A binder for this site has to cover hydrophobic side chains on the target's helices, accommodate the charged residues around them, and satisfy the backbone of an exposed strand. The target is a Roadblock/LAMTOR2 domain-containing protein from Thermotogota, and the binder is a 67-residue minibinder with two strands and two helices.

Target sequence: MLESEIQKFVMELESLSPELGIELRLINEKGESLGTELPCRVPSLSIALAVSTGTRSTTSSEGILVSVIPVNVRGNKFLLAVFGEVTQDTGYRLLSKLPELIMRSGNHGQL

Starting binder sequence: SRTRIAPFRENGRRLFVEVTLPGEEPEEEQEEEDARDVAEFGREFKGVSARRARRLLRRAEDILVNN

In silico complex, binder last:
């Protein structure tokens, strides 16, 4: 896949961040952003656990919640990452589940 | 599904990682829970309707899967 093709759809994905009120990123298995700079570094253990289990992995660091889930994007192994501030009012549960909710949204039709 | 929390150290900091393991929940219960979670997300984070929240999440998935 060409770098310009990746950048185009990643920029489109990231454009949804303000509408969702959180930061969306696509990262590789090394933890590097495919688009704009990450709000904070994604811990390598969180990536490793997500990849090995095939499910979402959530951590918080420096007041930022990071939730990642492995995704296959056009034959490439990436991770969808969600970043949001961790506060008592933000609903830690909802932010941590968001990558999973996104990846299952097509299975629910018009939910 | 199951959740596991693992303590670890990285860059001299003690961190915790939460991992959700696959469960064997009935598909109908998962869909109902997801619908409630999406509606709640829409209200809590942007003050948008459940319908708009679902469209935004579906758009994100479409970009990843079909684009």
């Amino acid at each position: 896949m060409l770098e310009s093709e990746i950048q185009k759809f990643v920029m489109e994905l990231e454009s949804l961040s303000p509408e969702l009120g959180i930061e969306l990123r696509l990262i590789n298995e090394k933890g590097e952003s495919l688009g704009t700079e990450l709000p904070c570094r994604v811990p390598s253990l969180s990536i490793a656990l997500a990849v090995s289990t095939g499910t979402r992995s959530t951590t918080s660091s420096e007041g930022i919640l990071v939730s990642v889930i492995p995704v296959n994007v056009r034959g490439n192994k990436f991770l969808l990452a969600v970043f949001g501030e961790v506060t008592q009012d933000t609903g830690y549960r909802l932010l941590s589940k968001l990558p999973e909710l996104i990846m299952r949204s097509g299975n629910h039709g018009q939910l | 599904s199951r959740t596991r929390i693992a303590p670890f150290r990285e860059n001299g900091r003690r961190l915790f990682v939460e991992v959700t393991l696959p469960g064997e929940e009935p598909e109908e219960e998962q869909e109902e829970e997801d619908a409630r979670d999406v509606a709640e997300f829409g209200r809590e984070f942007k003050g948008v309707s459940a319908r708009r929240a679902r469209r935004l999440l579906r758009r994100a998935e479409d970009i990843l899967v079909n684009n």

All structures and binding effects described here are predicted by computation, with nothing measured in an experiment. Each variant is made from and compared with the parent, meaning the best design so far, and its edits carry forward only if it improves on that parent. Edited residues always belong to the binder.

## Variant 1: R13M, L15S, D34E

R13 grazes target E62, L15 rests on target P43, and D34 lies against target L101 while forming a salt bridge with R104. What do R13M, L15S and D34E do together?

The modelled interface deteriorates sharply, and the binder has no reliable placement. With no trustworthy new contacts to inspect, the loss cannot be assigned to any one edit.

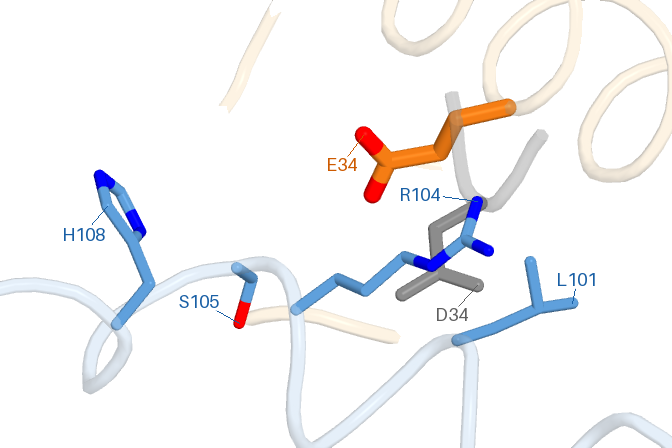
D34E is shown with the old side chain in gray, the new one in orange, and target L101, R104, S105 and H108 in blue. Dashes in these pictures mark polar contacts in a single prediction; the text counts only contacts that most of the models share.

## Variant 2: E40L

E40, in the first helix, forms a salt bridge with target R93 and touches L94. How does E40L, which trades charge for hydrophobic surface, fare?

The predicted effect is strongly negative, leaving the pose uncertain. Leucine could in principle pack against target L94 but cannot pair with R93, so the charge probably matters here.

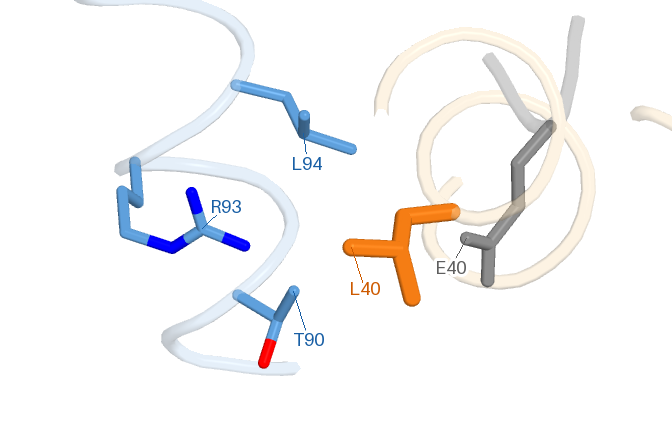
E40L appears beside target T90, R93 and L94.

## Variant 3: F45M

F45, in the first helix, nestles among target I22, L94 and L95. What happens when F45M substitutes another hydrophobic side chain?

The modelled interface deteriorates greatly, and no dependable complex emerges. Methionine is slimmer and more flexible, which suggests that this patch prefers the broad, rigid face of a ring.

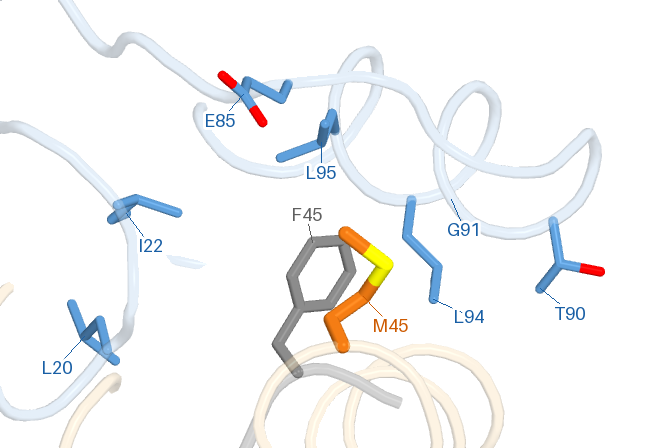
F45M is drawn with nearby target residues, including L20, I22, L94 and L95.

## Variant 4: L15I, E31Y

L15, on the second strand, contacts target P43, while E31, in the first helix, leans on target H108. What follows from L15I with E31Y?

The predicted effect is large and negative, with no credible docking arrangement. Isoleucine moves a branch nearer the backbone and tyrosine replaces a charge with a ring, but the contacts do not reveal which matters.

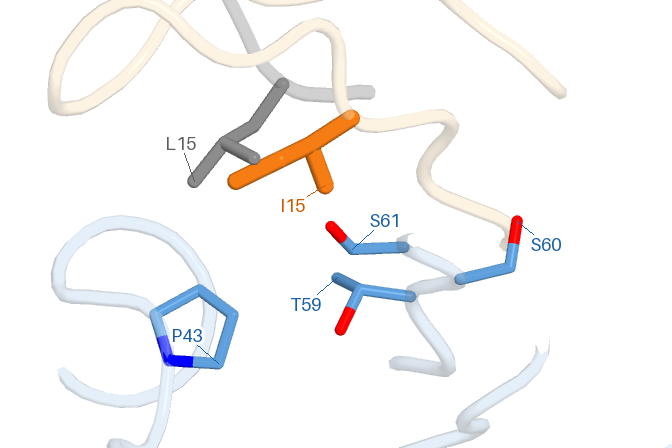
L15I is shown near target P43, T59, S60 and S61.

## Variant 5: D34Y

D34, in the first helix, touches target L101 and pairs with R104. What does D34Y do?

The modelled interface is essentially unchanged, so the parent stays. Y34 hydrogen-bonds to the backbone of target L101 and packs against L101, R104 and H108. Meanwhile, binder Q30, E31 and V38 lose their contacts with target R104, H108 and L101, respectively. The ring seems to supply about as much as it displaces, making this salt bridge replaceable.

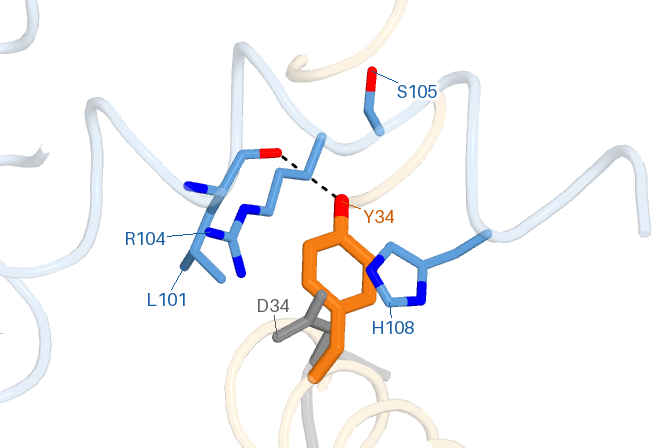
D34Y appears with target L101, R104, S105 and H108.

## Variant 6: E40R, K46E

E40 pairs with target R93 and touches L94. K46 hydrogen-bonds to the backbone of target P18 and lies along E19, L20 and G21. What if E40R and K46E reverse both charges?

The modelled interface deteriorates severely, and the binder's position becomes unclear. Repulsion is a plausible cause, since in the parent's pose binder R40 would face target R93, and binder E46 would approach target E19.

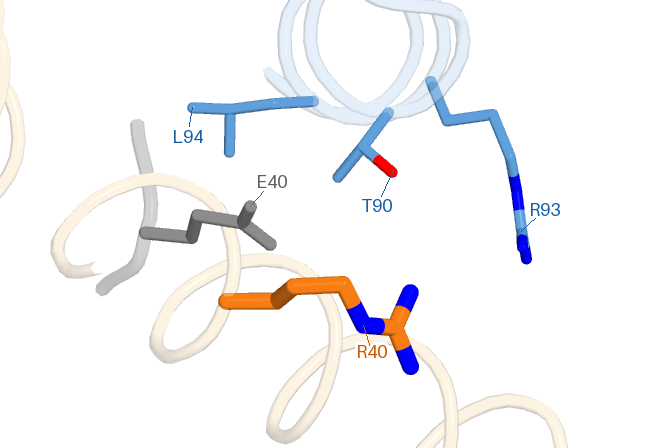
E40R is drawn beside target T90, R93 and L94.

## Variant 7: D37Y, E61D

D37 forms salt bridges with target R93 and K97 and touches L94 and L101. E61 rests on target I102 and M103 and hydrogen-bonds to S105 and the G106 backbone. How do D37Y and E61D fare?

Their predicted effect is strongly negative, with no settled pose. Removing an acid from between basic residues may be costly, though the shorter side chain at binder position 61 could also contribute.

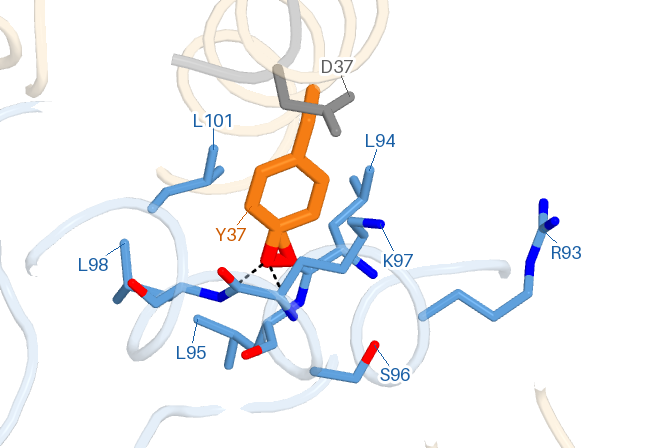
D37Y is shown with target residues including R93, L94, K97 and L101.

## Variant 8: N66L

N66, in the binder's terminal loop, only brushes target R74. What is the effect of N66L?

The modelled interface deteriorates, and the binder cannot be placed with confidence. So faint a contact does not explain this, although leucine may suit the end of the helix less well than polar asparagine.

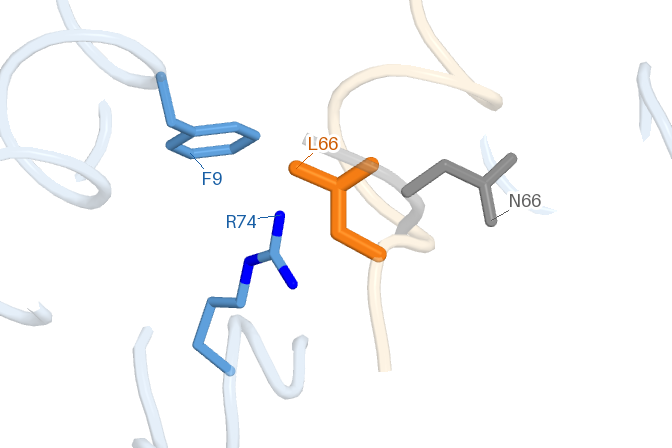
N66L appears near target F9 and R74.

## Variant 9: V17H, T20E, F41I

V17 contacts target S46 and L49, T20 hydrogen-bonds with target T55 and R56, and F41 sits against target L20 and L98. What comes of V17H, T20E and F41I?

A large negative effect is predicted, and the geometry is unreliable. A polar ring beside target L49 or reduced coverage of L20 and L98 could be responsible, but no edit is isolated.

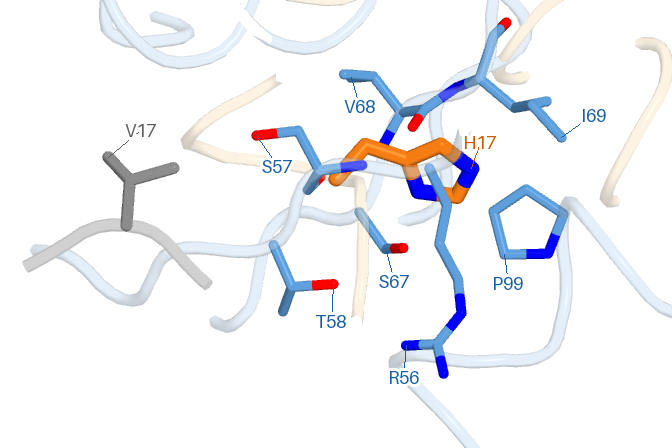
V17H is laid onto the parent's pose, with target residues including R56, S57 and T58.

## Variant 10: V17L

V17 points from the second strand toward target S46 and L49. What does V17L, a gain of one carbon, do?

The predicted effect is negative, and no convincing pose results. Valine is compact and branches next to the backbone, so it probably suits both the strand and the available space better.

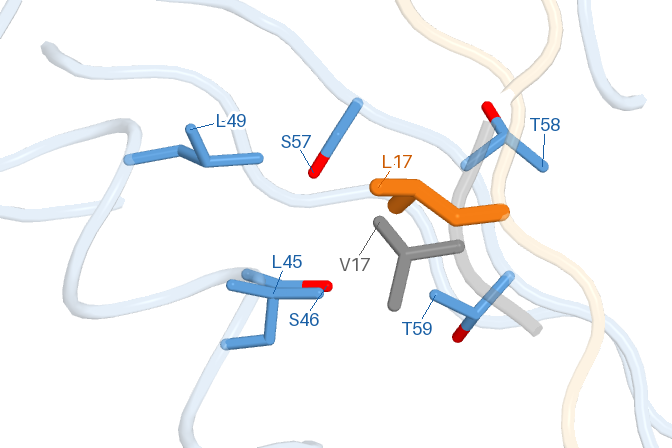
V17L is drawn with target L45, S46, L49, S57, T58 and T59.

## Variant 11: R54I, R58T, L64W

In the second helix, R54 has no steady partner, R58 skims target S105 and G106, and L64 sits among target L13, L26, V73 and L80. How do R54I, R58T and L64W change things?

The modelled interface deteriorates drastically, leaving no well-defined complex. Tryptophan may be too large for the leucine's pocket, though losing the arginines could also matter.

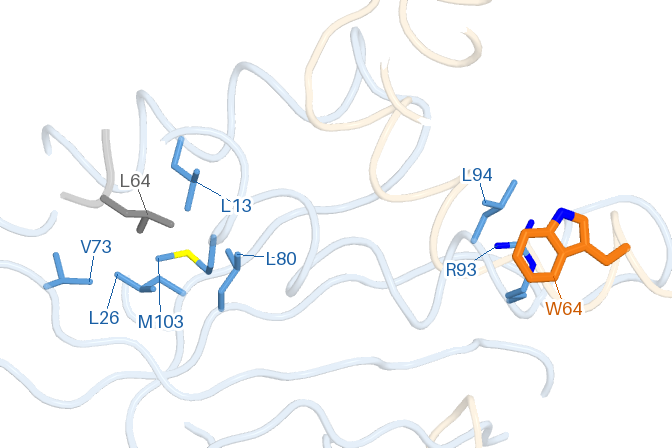
L64W is overlaid on the parent's pose, with target residues including L13, L26, V73 and L80.

## Variant 12: Q30W, R54Q, N67Y

Q30 leans on target R104, R54 makes no lasting contact, and the backbone of N67 hydrogen-bonds to target R74. What results from Q30W, R54Q and N67Y?

The predicted effect is heavily negative, and the docking is uncertain. Bulky rings at the margins may be hard to accommodate, but the contacts single out no cause.

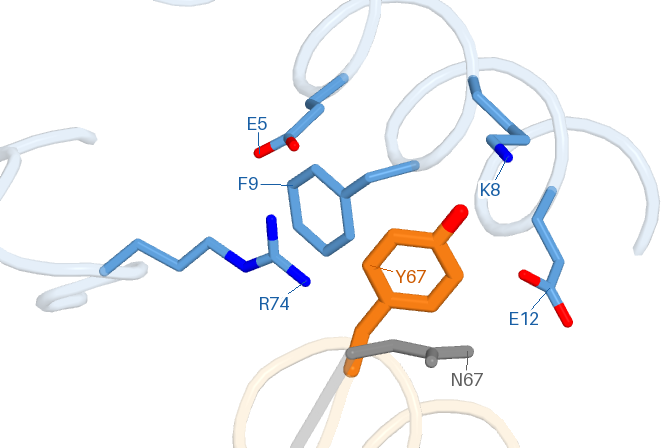
N67Y appears with target E5, K8, F9, E12 and R74.

## Variant 13: E18I, L56F, A60I

E18 pairs backbone to backbone with target T58 and hydrogen-bonds to Y92. L56 touches target E19 and L20, and A60 meets target I102. What do E18I, L56F and A60I bring?

The modelled interface deteriorates sharply, without a trustworthy pose. Isoleucine's side chain cannot hydrogen-bond to target Y92, and the larger residues may crowd the binder's second helix away from the target.

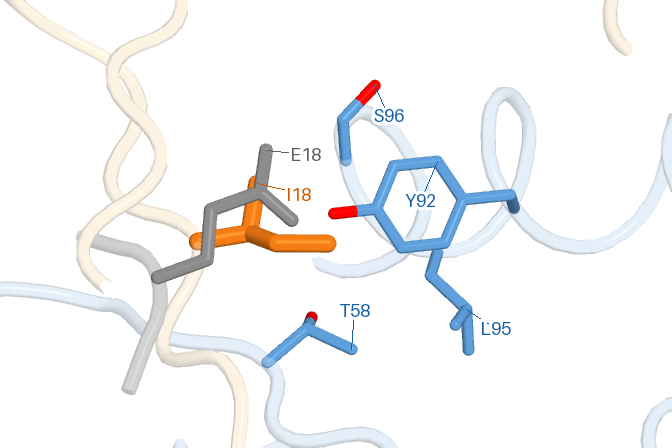
E18I is shown beside target T58, Y92, L95 and S96.

## Variant 14: E18D, E61D

E18 reaches target Y92, while E61 extends across target I102 and M103 to S105 and G106. What happens when E18D and E61D shorten both but keep their charge?

The predicted effect is negative, and the binder's placement is in doubt. Charge alone appears insufficient at one or both positions. Aspartate has less reach and is generally less suited to strands and helices.

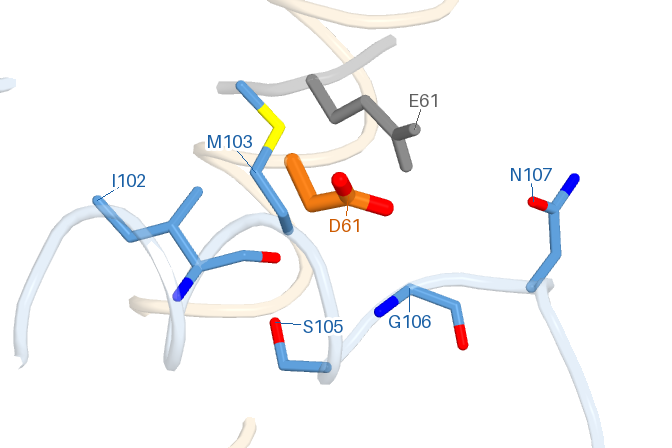
E61D is drawn with target I102, M103, S105, G106 and N107.

## Variant 15: E61Y

E61, in the second helix, lies on target I102 and M103 and hydrogen-bonds to S105 and the G106 backbone. How does E61Y fare?

The modelled interface improves, and this variant becomes the parent. Y61 gives up those hydrogen bonds and packs against target I102, M103 and G106. Binder E18 and R58 gain packing with target Y92 and G106, respectively, while binder L57 loses target L20. A ring probably covers this largely nonpolar patch better than an acid does.

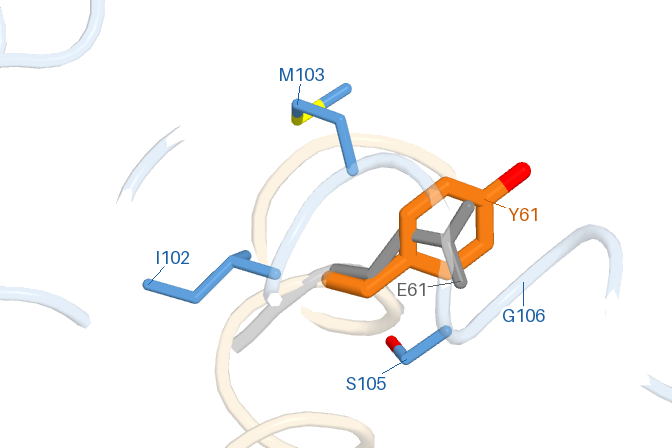
E61Y appears beside target I102, M103, S105 and G106.

## Variant 16: L15R, T20A

In this parent, L15 only grazes target T59, S60 and S61. T20 makes backbone hydrogen bonds with target T55 and R56, and its side chain touches and hydrogen-bonds to R56. What do L15R and T20A do?

Their predicted effect is positive, and both carry forward. A20 loses the side-chain hydrogen bond but keeps the backbone bonds and packing, so the hydroxyl seems dispensable. R15 lies near the like charge of target R41. Binder D34 gains contact with target H108, and binder E10 loses target P43. These contacts do not readily explain the gain.

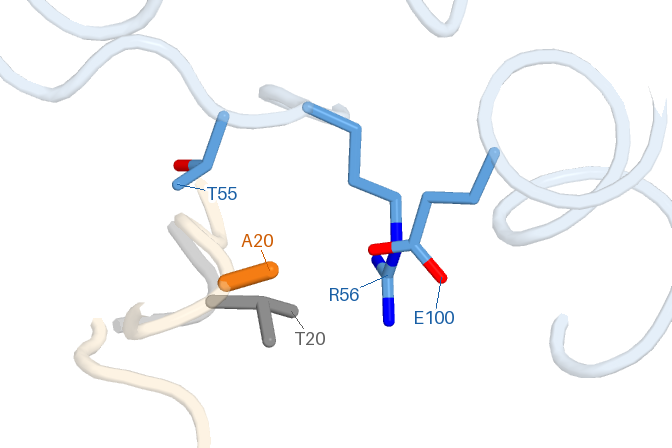
T20A is shown with target T55, R56 and E100.

## Variant 17: Y61W, L64D

Y61 covers target I102, M103 and G106, and L64 now contacts target L13 and L80. What follows from Y61W with L64D?

The modelled interface deteriorates greatly, and no reliable arrangement is found. Burying an acid against leucines is the likelier problem, although the larger ring is not tested separately.

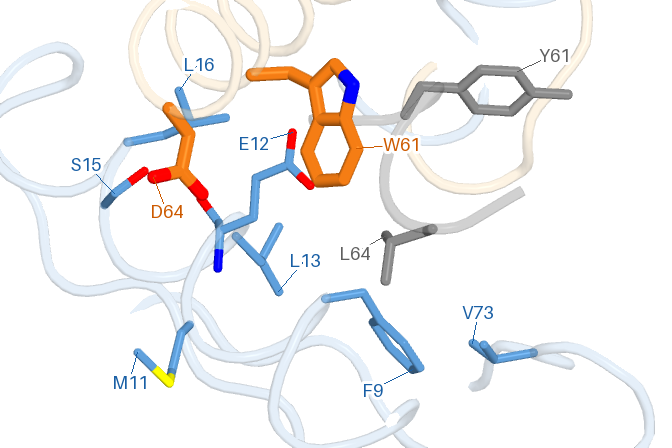
Y61W and L64D are laid onto the parent's pose, with target residues including F9, L13, L16 and V73.

## Variant 18: K46A, N66L

K46 hydrogen-bonds to the backbone of target P18 and rests on E19 and L20, while N66 scarcely reaches target R74. How do K46A and N66L fare together?

The predicted effect is strongly negative, and the pose shifts. A46 touches target L20 and forms a backbone hydrogen bond with it, while L66 has no steady partner. Binder F45, R59 and V65 gain contacts, but binder F8 leaves target P43 and L45, and binder E10 loses its salt bridge to target R41. N66L is unfavorable alone, making it a plausible contributor.

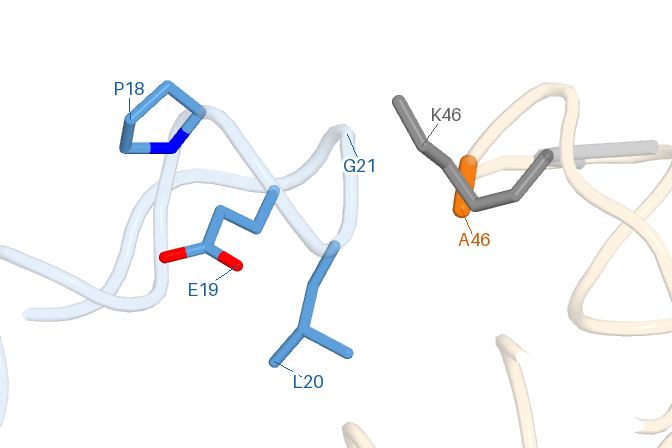
K46A is drawn beside target P18, E19, L20 and G21.

## Variant 19: A6I, A35E, K46A

A6, on the first strand, just brushes target L49. In the first helix, A35 has no steady target contact, and K46 meets target P18, E19 and L20. What comes of A6I, A35E and K46A?

The modelled interface improves, and all three edits are kept. I6 packs against target L49, E35 has no consistent partner, and A46 retains only target L20. Binder F45 gains target I22 but loses L94, and binder L57 regains target L20. Better coverage of L49 may help, though no edit is isolated. K46A is evidently tolerated here, which points further toward N66L in the previous variant.

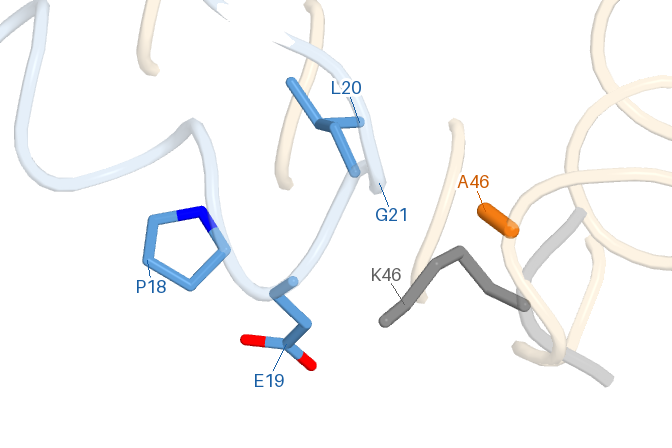
K46A appears with target P18, E19, L20 and G21.

## What the predictions favor

Variant 19 is the best design overall, carrying A6I, L15R, T20A, A35E, K46A and E61Y. Its interface is modelled with confidence and improves greatly on the start. In it, binder R15 hydrogen-bonds to target T59 and the backbone of S60.

Final binder sequence: SRTRIIPFRENGRRRFVEVALPGEEPEEEQEEEDERDVAEFGREFAGVSARRARRLLRRAYDILVNN

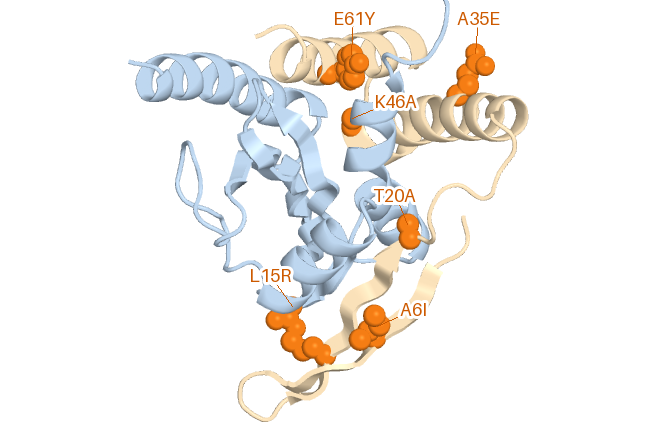
The whole final complex shows the target in pale blue and the binder in pale orange, with side chains that differ from the start as orange spheres.

The predictions favor a closely fitted hydrophobic center. Binder F41 and L57 cover target L20 and L98, binder F45 meets target I22 and L95, and binder L64 sits against target L13 and L80. Single edits support phenylalanine over methionine at binder position 45 and tyrosine over glutamate at 61.

Around that center, they favor complementary charges. Binder E33, D37 and E40 face target R93 and K97, binder E10 pairs with target R41, and binder R52 and R59 meet target E19 and E12. The evidence is most direct for an acid at position 40, whereas position 34 also accepts tyrosine.

Along the strands, the favored design pairs the backbone of binder positions 18 and 20 with target T58 and R56, and surrounds target L49 with binder I6, V17 and V19. The predictions argue against leucine at binder positions 17, 40 and 66. Less directly, because those edits come in combinations, they also discourage a charge or a bulky ring at 64, aspartate at 61, and removal of the acid at 37.